Substitutions in a minibinder against a YbaB/EbfC family protein

The starting design is a 91-residue minibinder with this sequence: SKKLLKELDKLIKEIEKVIKKGNPTEKEVKKLEKKLGKLMYKLAKLAEGKKIEPLTVEIEMNEFSENEQMVKIYLAIAKQSKKYLEKLENQ

Its target is a YbaB/EbfC DNA-binding family protein from Actinomycetes, possibly a single domain of it: MATATSRSGSISVVTTEQGLPISITVEPGELRRDPGALAGEILRLCKQAANRAGMERRAELEAAGLSADVLALTGLPKPEDVAEQELLEEQEYEQEPQSWLRPV

Here is the predicted structure of the unmutated complex.
């Protein structure tokens, strides 16, 4: 199984290693959010969990002696690519105002 | 809050029907999103100033289209909203 948690810790997901969601855990404050935005964040976290699991799988294969040429054929992500992706996604999420539609 | 619980149950059944039918359209996805948002807003007003522990909801996901994934996630969010409302009523 794979996991991912949002920057604030308000959302976490448990997924298969392919990123299919098994369960979600959401803090009640997130229920004030636009449901499309919340669902999008959940899907993003599922993809993040899959990327981390793929990175770990790549590291296991490398430790088992697979060459760089063979590892490239797997299509598994590199640690630096995953770290870069996560940093960019966290910056987008942290910069987005948490405006609620409740008053209307 | 009994009215909101009934509305959530009705929405859950509507979402389950869309999932069973399969191949939800963008229009169907958007319609469910709007209905869910209205009920989430009502729940948020009832929950003002109250503390509720995070709740976990299981998802049965083996679909491949983005629309199918969104609708199943909306189902999970609706079920979680219902659990939160039930906890609020027990306080």
């Amino acid at each position: 199984m794979a996991t991912a948690t949002s920057r604030s810790g308000s959302i976490s997901v448990v997924t298969t290693e392919q990123g299919l969601p098994i369960s979600i855990t959401v803090e009640p404050g997130e229920l004030r959010r636009d449901p499309g935005a919340l669902a999008g964040e959940i899907l993003r976290l599922c993809k993040q969990a899959a990327n981390r699991a793929g990175m770990e799988r790549r590291a296991e294969l490398e430790a088992a002696g697979l060459s760089a040429d063979v590892l490239a054929l797997t299509g598994l992500p590199k640690p630096e690519d995953v770290a870069e992706q996560e940093l960019l996604e966290e910056q987008e999420y942290e910069q987005e105002p948490q405006s609620w539609l409740r008053p209307v | 809050s009994k009215k909101l619980l009934k509305e959530l149950d009705k929405l859950i059944k509507e979402i389950e029907k869309v999932i069973k039918k399969g191949n939800p359209t963008e229009k169907e996805v958007k319609k469910l999103e709007k209905k869910l948002g209205k009920l989430m807003y009502k729940l948020a007003k009832l929950a003002e100033g109250k503390k509720i522990e995070p709740l976990t909801v299981e998802i049965e996901m083996n679909e491949f289209s983005e629309n199918e994934q969104m609708v199943k996630i909306y189902l999970a969010i609706a079920k979680q909203s219902k659990k939160y409302l039930e906890k609020l009523e027990n306080q």

Every structure and outcome here is computed by structure prediction, and none comes from a binding measurement.

The binder's strand pairs with a target strand, with backbone hydrogen bonds from Val57 to target Ile24 and from Ile59 to target Ile22. The binder's second helix sets Glu33, Leu36 and Met40 around target Pro35. Its third helix lays Ile73 and Ile77 against target Ala39 and Ile42, and farther along brings Gln80 and Tyr84 to target Val26. Each trial alters the best design so far, called the incumbent, and is compared with it. All substitutions are in the binder.

1. What does G37L + Y84E do to the starting design? Prediction: It is computed to be highly unfavorable. In the incumbent, Tyr84 lies against target Pro28 and Leu31 and hydrogen-bonds to the backbone of target Val26, while Gly37 in the second helix just grazes target Pro35. The variant cannot be placed reliably on the target. Glutamate puts a charge where a ring covered nonpolar side chains, and leucine may crowd the proline, so either could be responsible.

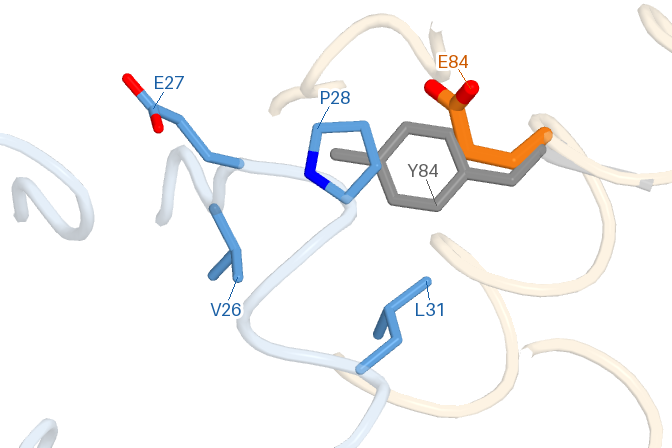
Y84E is shown near target Val26, Pro28 and Leu31, with the variant laid onto the earlier pose, the old side chain gray, the new one orange and target residues blue. These views use one predicted model apiece and draw its polar contacts as dashes; the text goes by what most predictions agree on, which may be fewer bonds.

2. How does M61F + Y74F fare? Prediction: It underperforms in silico. The binder's loop residue Met61 rests on target Pro21, and Tyr74 in its third helix meets target Pro35 and Ala39. The variant's position is uncertain, so its new contacts are unknown. A rigid ring may fit less well than flexible methionine, or the tyrosine hydroxyl may matter.

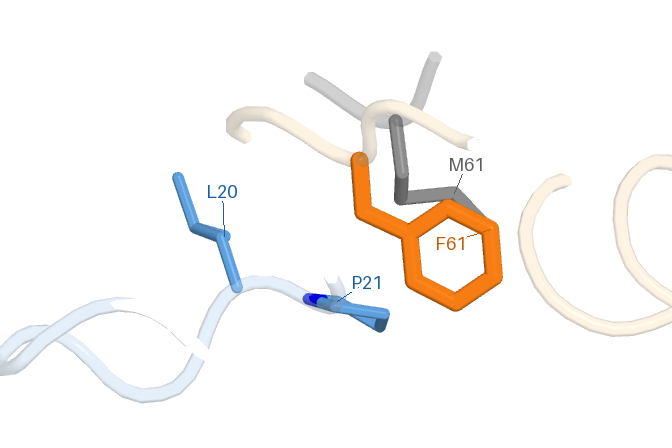
M61F is shown beside target Leu20 and Pro21.

3. What follows from P54I, in the loop before the binder's strand? Prediction: Modelled binding is much weaker. Pro54 sits against target Glu27, and with isoleucine no dependable arrangement of the complex emerges. Since proline restricts the backbone, a reasonable inference is that it holds the loop in a shape that lines up the strand for pairing.

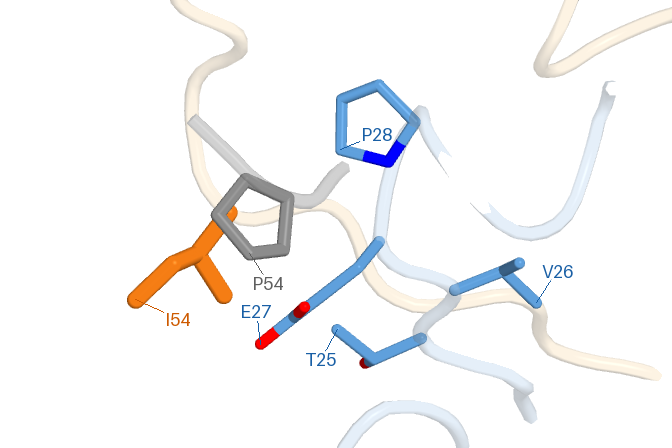
P54I is overlaid on the earlier pose near target Thr25, Val26, Glu27 and Pro28.

4. How does E33M + V57S compare with the incumbent? Prediction: It scores below it. Binder Glu33 contacts target Pro35 and hydrogen-bonds to the backbone of target Gly36, though it lies near the like charge of target Asp34. Binder Val57 pairs with target Ile24 through its backbone. Serine could keep that bond but favors a strand less than valine does. With no trustworthy placement for the variant, the cause remains open.

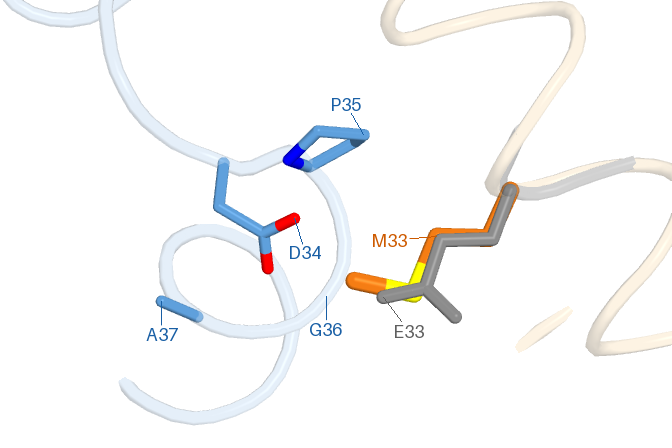
E33M is overlaid on the earlier pose near target Asp34, Pro35 and Gly36.

5. What is the effect of M40V + E58V? Prediction: The pair is expected to destabilize the complex greatly. Binder Met40 spans target Leu31 and Pro35, whereas Glu58 on the binder's strand only brushes target Ile22 and Ser23. The variant finds no well-defined position. Valine is shorter than methionine and less suited to a helix, which makes position 40 a plausible cause, though it is not tested alone.

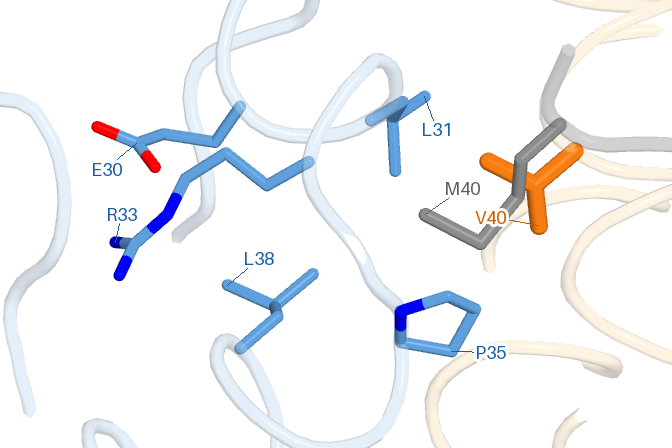
M40V is shown with target Leu31, Pro35 and Leu38.

6. What happens with E33D + I52R? Prediction: The variant scores far below the incumbent, and its placement is unreliable. Aspartate keeps the negative charge near target Asp34, and its shorter reach may cost the hydrogen bond to target Gly36. In the binder's loop, Ile52 leans on target Pro28, a nonpolar contact that charged arginine may reproduce poorly. The two effects cannot be separated.

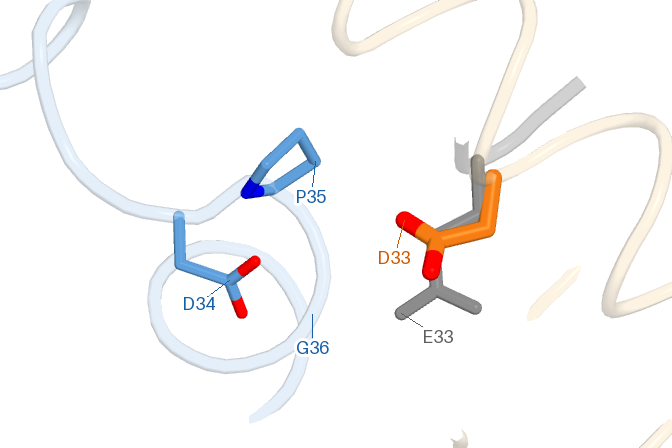
E33D is shown beside target Asp34, Pro35 and Gly36.

7. What does Y84F do on its own? Prediction: Computed binding is weaker. Phenylalanine retains the ring that covers target Pro28 and Leu31 but lacks the hydroxyl that can bond to the backbone of target Val26. The variant's contacts cannot be read with confidence, but this isolated change suggests that the hydroxyl contributes something the ring alone does not.

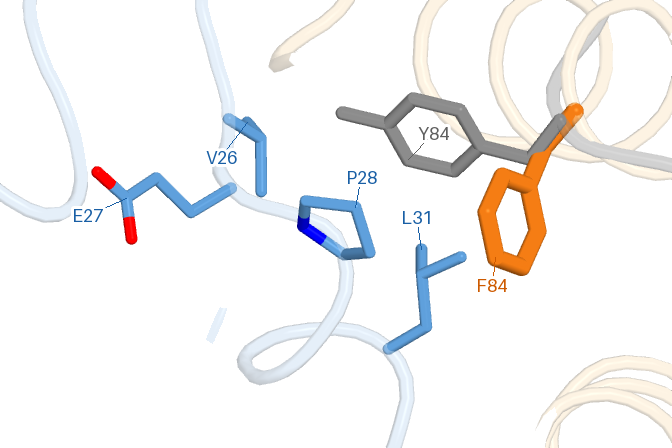
Y84F is shown with target Val26, Pro28 and Leu31.

8. How does the complex respond to L36P + I73A? Prediction: The pair is computed to be very unfavorable. Binder Leu36 touches target Pro35, and binder Ile73 sits among target Ala39, Ile42 and Leu43. No convincing complex results. Proline may disrupt the second helix, while alanine removes most of a side chain from a hydrophobic patch, and either might suffice.

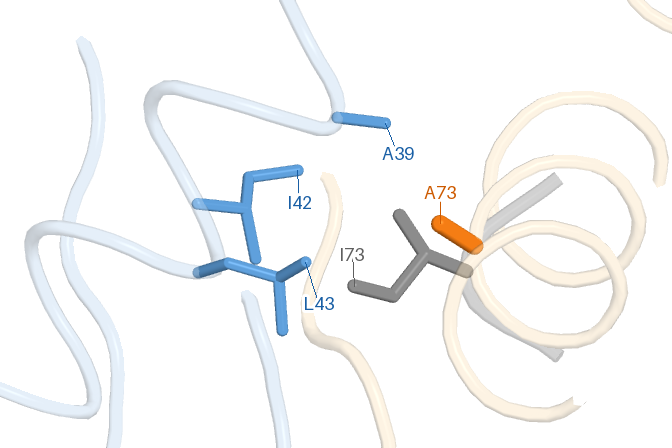
I73A is overlaid on the earlier pose by target Ala39, Ile42 and Leu43.

9. What comes of I73M? Prediction: It is computed to stabilize the complex. Met73 meets the same target residues as isoleucine did, Ala39, Ile42 and Leu43, so the gain is not a matter of new partners. The longer, unbranched side chain probably adapts better to this nonpolar surface. I73M is carried forward in the new incumbent.

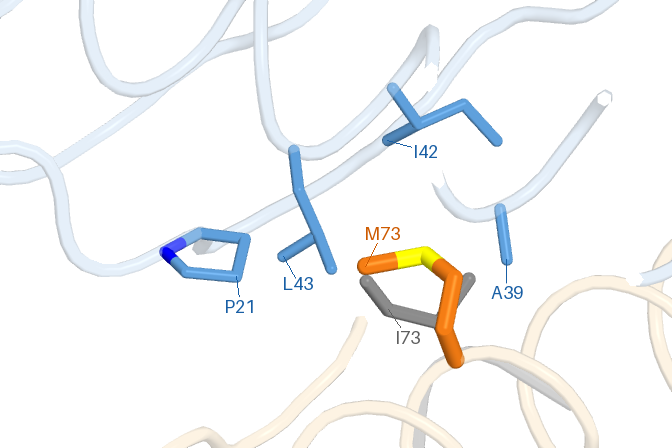
I73M is shown with target Pro21, Ala39, Ile42 and Leu43.

10. Where does M40L + S81M stand against this incumbent? Prediction: It underperforms by a wide margin in silico. Met40 lies across target Leu31 and Pro35, and Ser81 in the third helix has only glancing contact with that leucine. The variant has no reliable position. Branched leucine may fit poorly at 40, or a bulky residue at 81 may crowd the site. Both trials replacing Met40 lose heavily, but each includes another substitution.

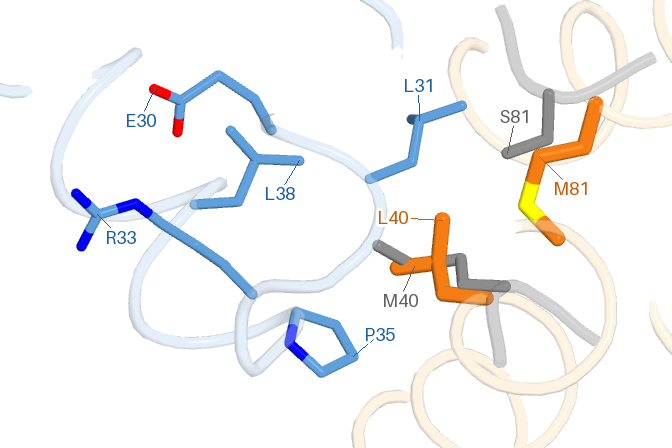
M40L + S81M is shown near target Leu31, Pro35 and Leu38.

11. What does I52V + L55S change? Prediction: Modelled binding is stronger. In the incumbent, Ile52 only skims target Pro28, and valine does likewise. On the binder's strand, serine at 55 has the same faint contact with target Ile24, Thr25 and Val26 as leucine had. Elsewhere, binder Glu33 loses its contact with target Pro35. These contacts do not explain the gain. Both substitutions join the incumbent.

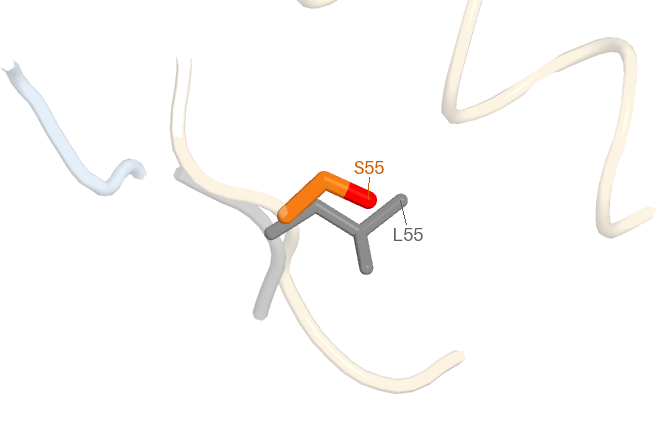
L55S is shown with no target residue near enough to be drawn.

12. How does V57E fare in the binder's strand? Prediction: It scores about level with the incumbent. Glu57 keeps the backbone hydrogen bond that valine makes with target Ile24. A contact made through the main chain can plausibly survive a very different side chain, which also cautions against blaming trial 4 simply on the loss of valine. The incumbent keeps Val57.

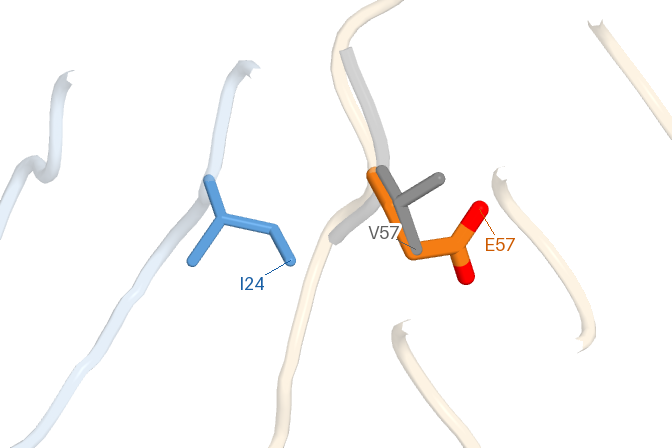
V57E is shown next to target Ile24.

13. What results from E58P + Q80S? Prediction: Computed binding is essentially unchanged. Position 58 remains marginal to target Ile22 and Ser23. In the incumbent, Gln80 hydrogen-bonds to the backbone of target Ile24 and lies against target Val26 and Leu31, whereas serine hardly reaches this surface. Binder Ala76 gains contact with target Ile24, perhaps offsetting the loss. Neither substitution is kept.

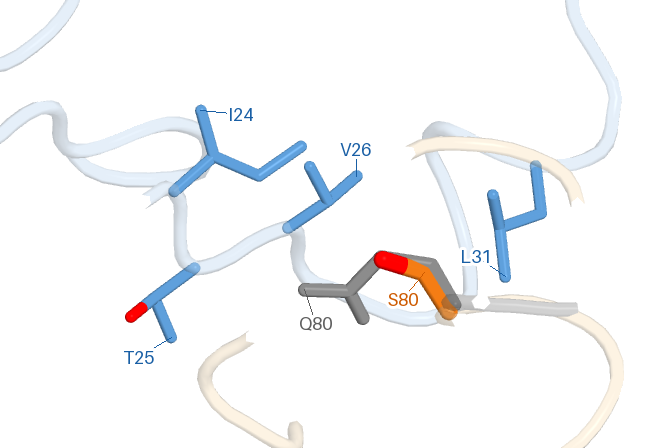
Q80S is shown with target Ile24, Val26 and Leu31.

14. What is the outcome of E53G + Q80L? Prediction: The pair outperforms the incumbent in silico. Leu80 gives up glutamine's hydrogen bond but stays against target Val26 and Leu31, whose nonpolar side chains should suit it. In the loop, Glu53 has no steady target contact, and glycine lightly touches target Pro28. Elsewhere, binder Ser55 gains a backbone hydrogen bond with target Val26, Met73 reaches target Ile24, and Tyr84 hydrogen-bonds to target Arg32, while Ile59 loses contact with target Ser23. A better hydrophobic match, a more flexible loop or both may let the binder settle in. The two are carried forward together.

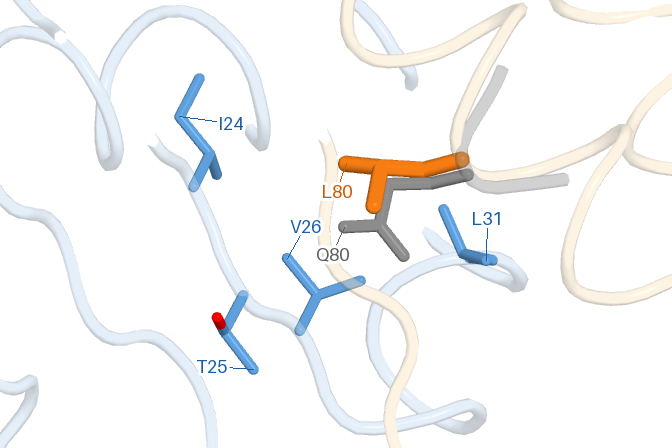
Q80L is shown with target Ile24, Val26 and Leu31.

15. What does E33M + L36A do in the second helix? Prediction: It is computed to be roughly neutral. Met33 removes the like charge near target Asp34 and trades the hydrogen bond to target Gly36 for packing against that glycine and target Pro35. Ala36 retains little of leucine's contact with the proline. A gain and a loss may cancel, or both changes may matter little. The incumbent stands.

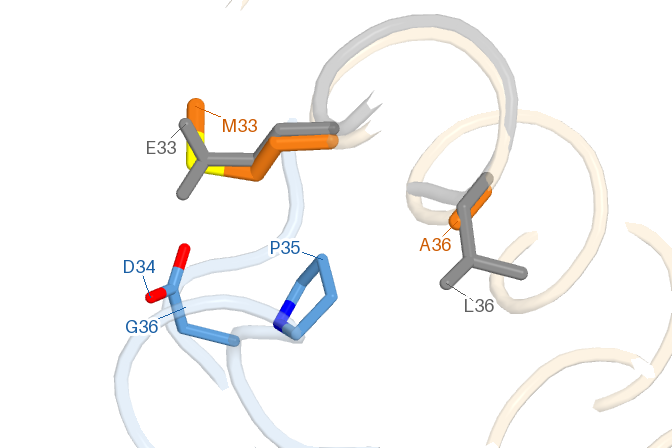
E33M + L36A is shown beside target Asp34, Pro35 and Gly36.

16. How does I59V compare? Prediction: Expected binding is about the same. Val59 keeps the backbone hydrogen bond with target Ile22 and still rests on target Pro21 and Ile24, though it no longer packs against Ile22. Both side chains are branched, nonpolar and suited to strands, which probably makes the missing carbon unimportant. Ile59 stays.

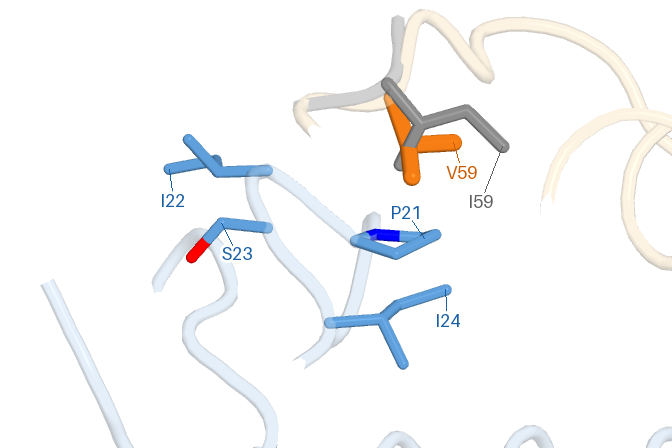
I59V is shown with target Pro21, Ile22 and Ile24.

The best design overall is the one from trial 14, carrying I52V + E53G + L55S + I73M + Q80L. It scores far above the starting design, and its interface is predicted with confidence. Its sequence is: SKKLLKELDKLIKEIEKVIKKGNPTEKEVKKLEKKLGKLMYKLAKLAEGKKVGPSTVEIEMNEFSENEQMVKMYLAIAKLSKKYLEKLENQ

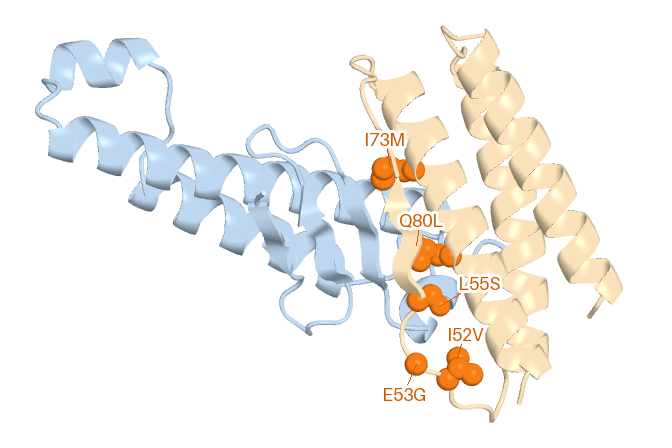
The final complex is shown with the target pale blue, the binder pale orange and the side chains that differ from the start as orange spheres.

The predictions favor a binder that pairs a strand with target Ile22, Ile24 and Val26 and covers the neighboring nonpolar surface with helices. Binder positions 55, 57 and 59 supply the backbone hydrogen bonds, and Thr56 bonds to target Thr25. The strand allows some freedom: valine or glutamate serves at 57, and isoleucine or valine at 59. In the preceding loop, proline is strongly preferred to isoleucine at 54. Val52, Gly53 and Ser55 are supported only as members of pairs.

On the binder's third helix, the predictions favor methionine at 73 against target Ala39, Ile42 and Leu43, with nonpolar Ile77 alongside, and tyrosine with its hydroxyl at 84, over target Pro28 and Leu31. Paired substitutions give less certain support to leucine at 80, methionine at 40 and 61, and tyrosine at 74. The clearest changes to avoid are P54I and Y84F. With less certainty, the predictions also discourage a charge at 52 or 84, alanine at 73, aspartate at 33, proline at 36, branched side chains at 40, and added bulk at 37 or 81.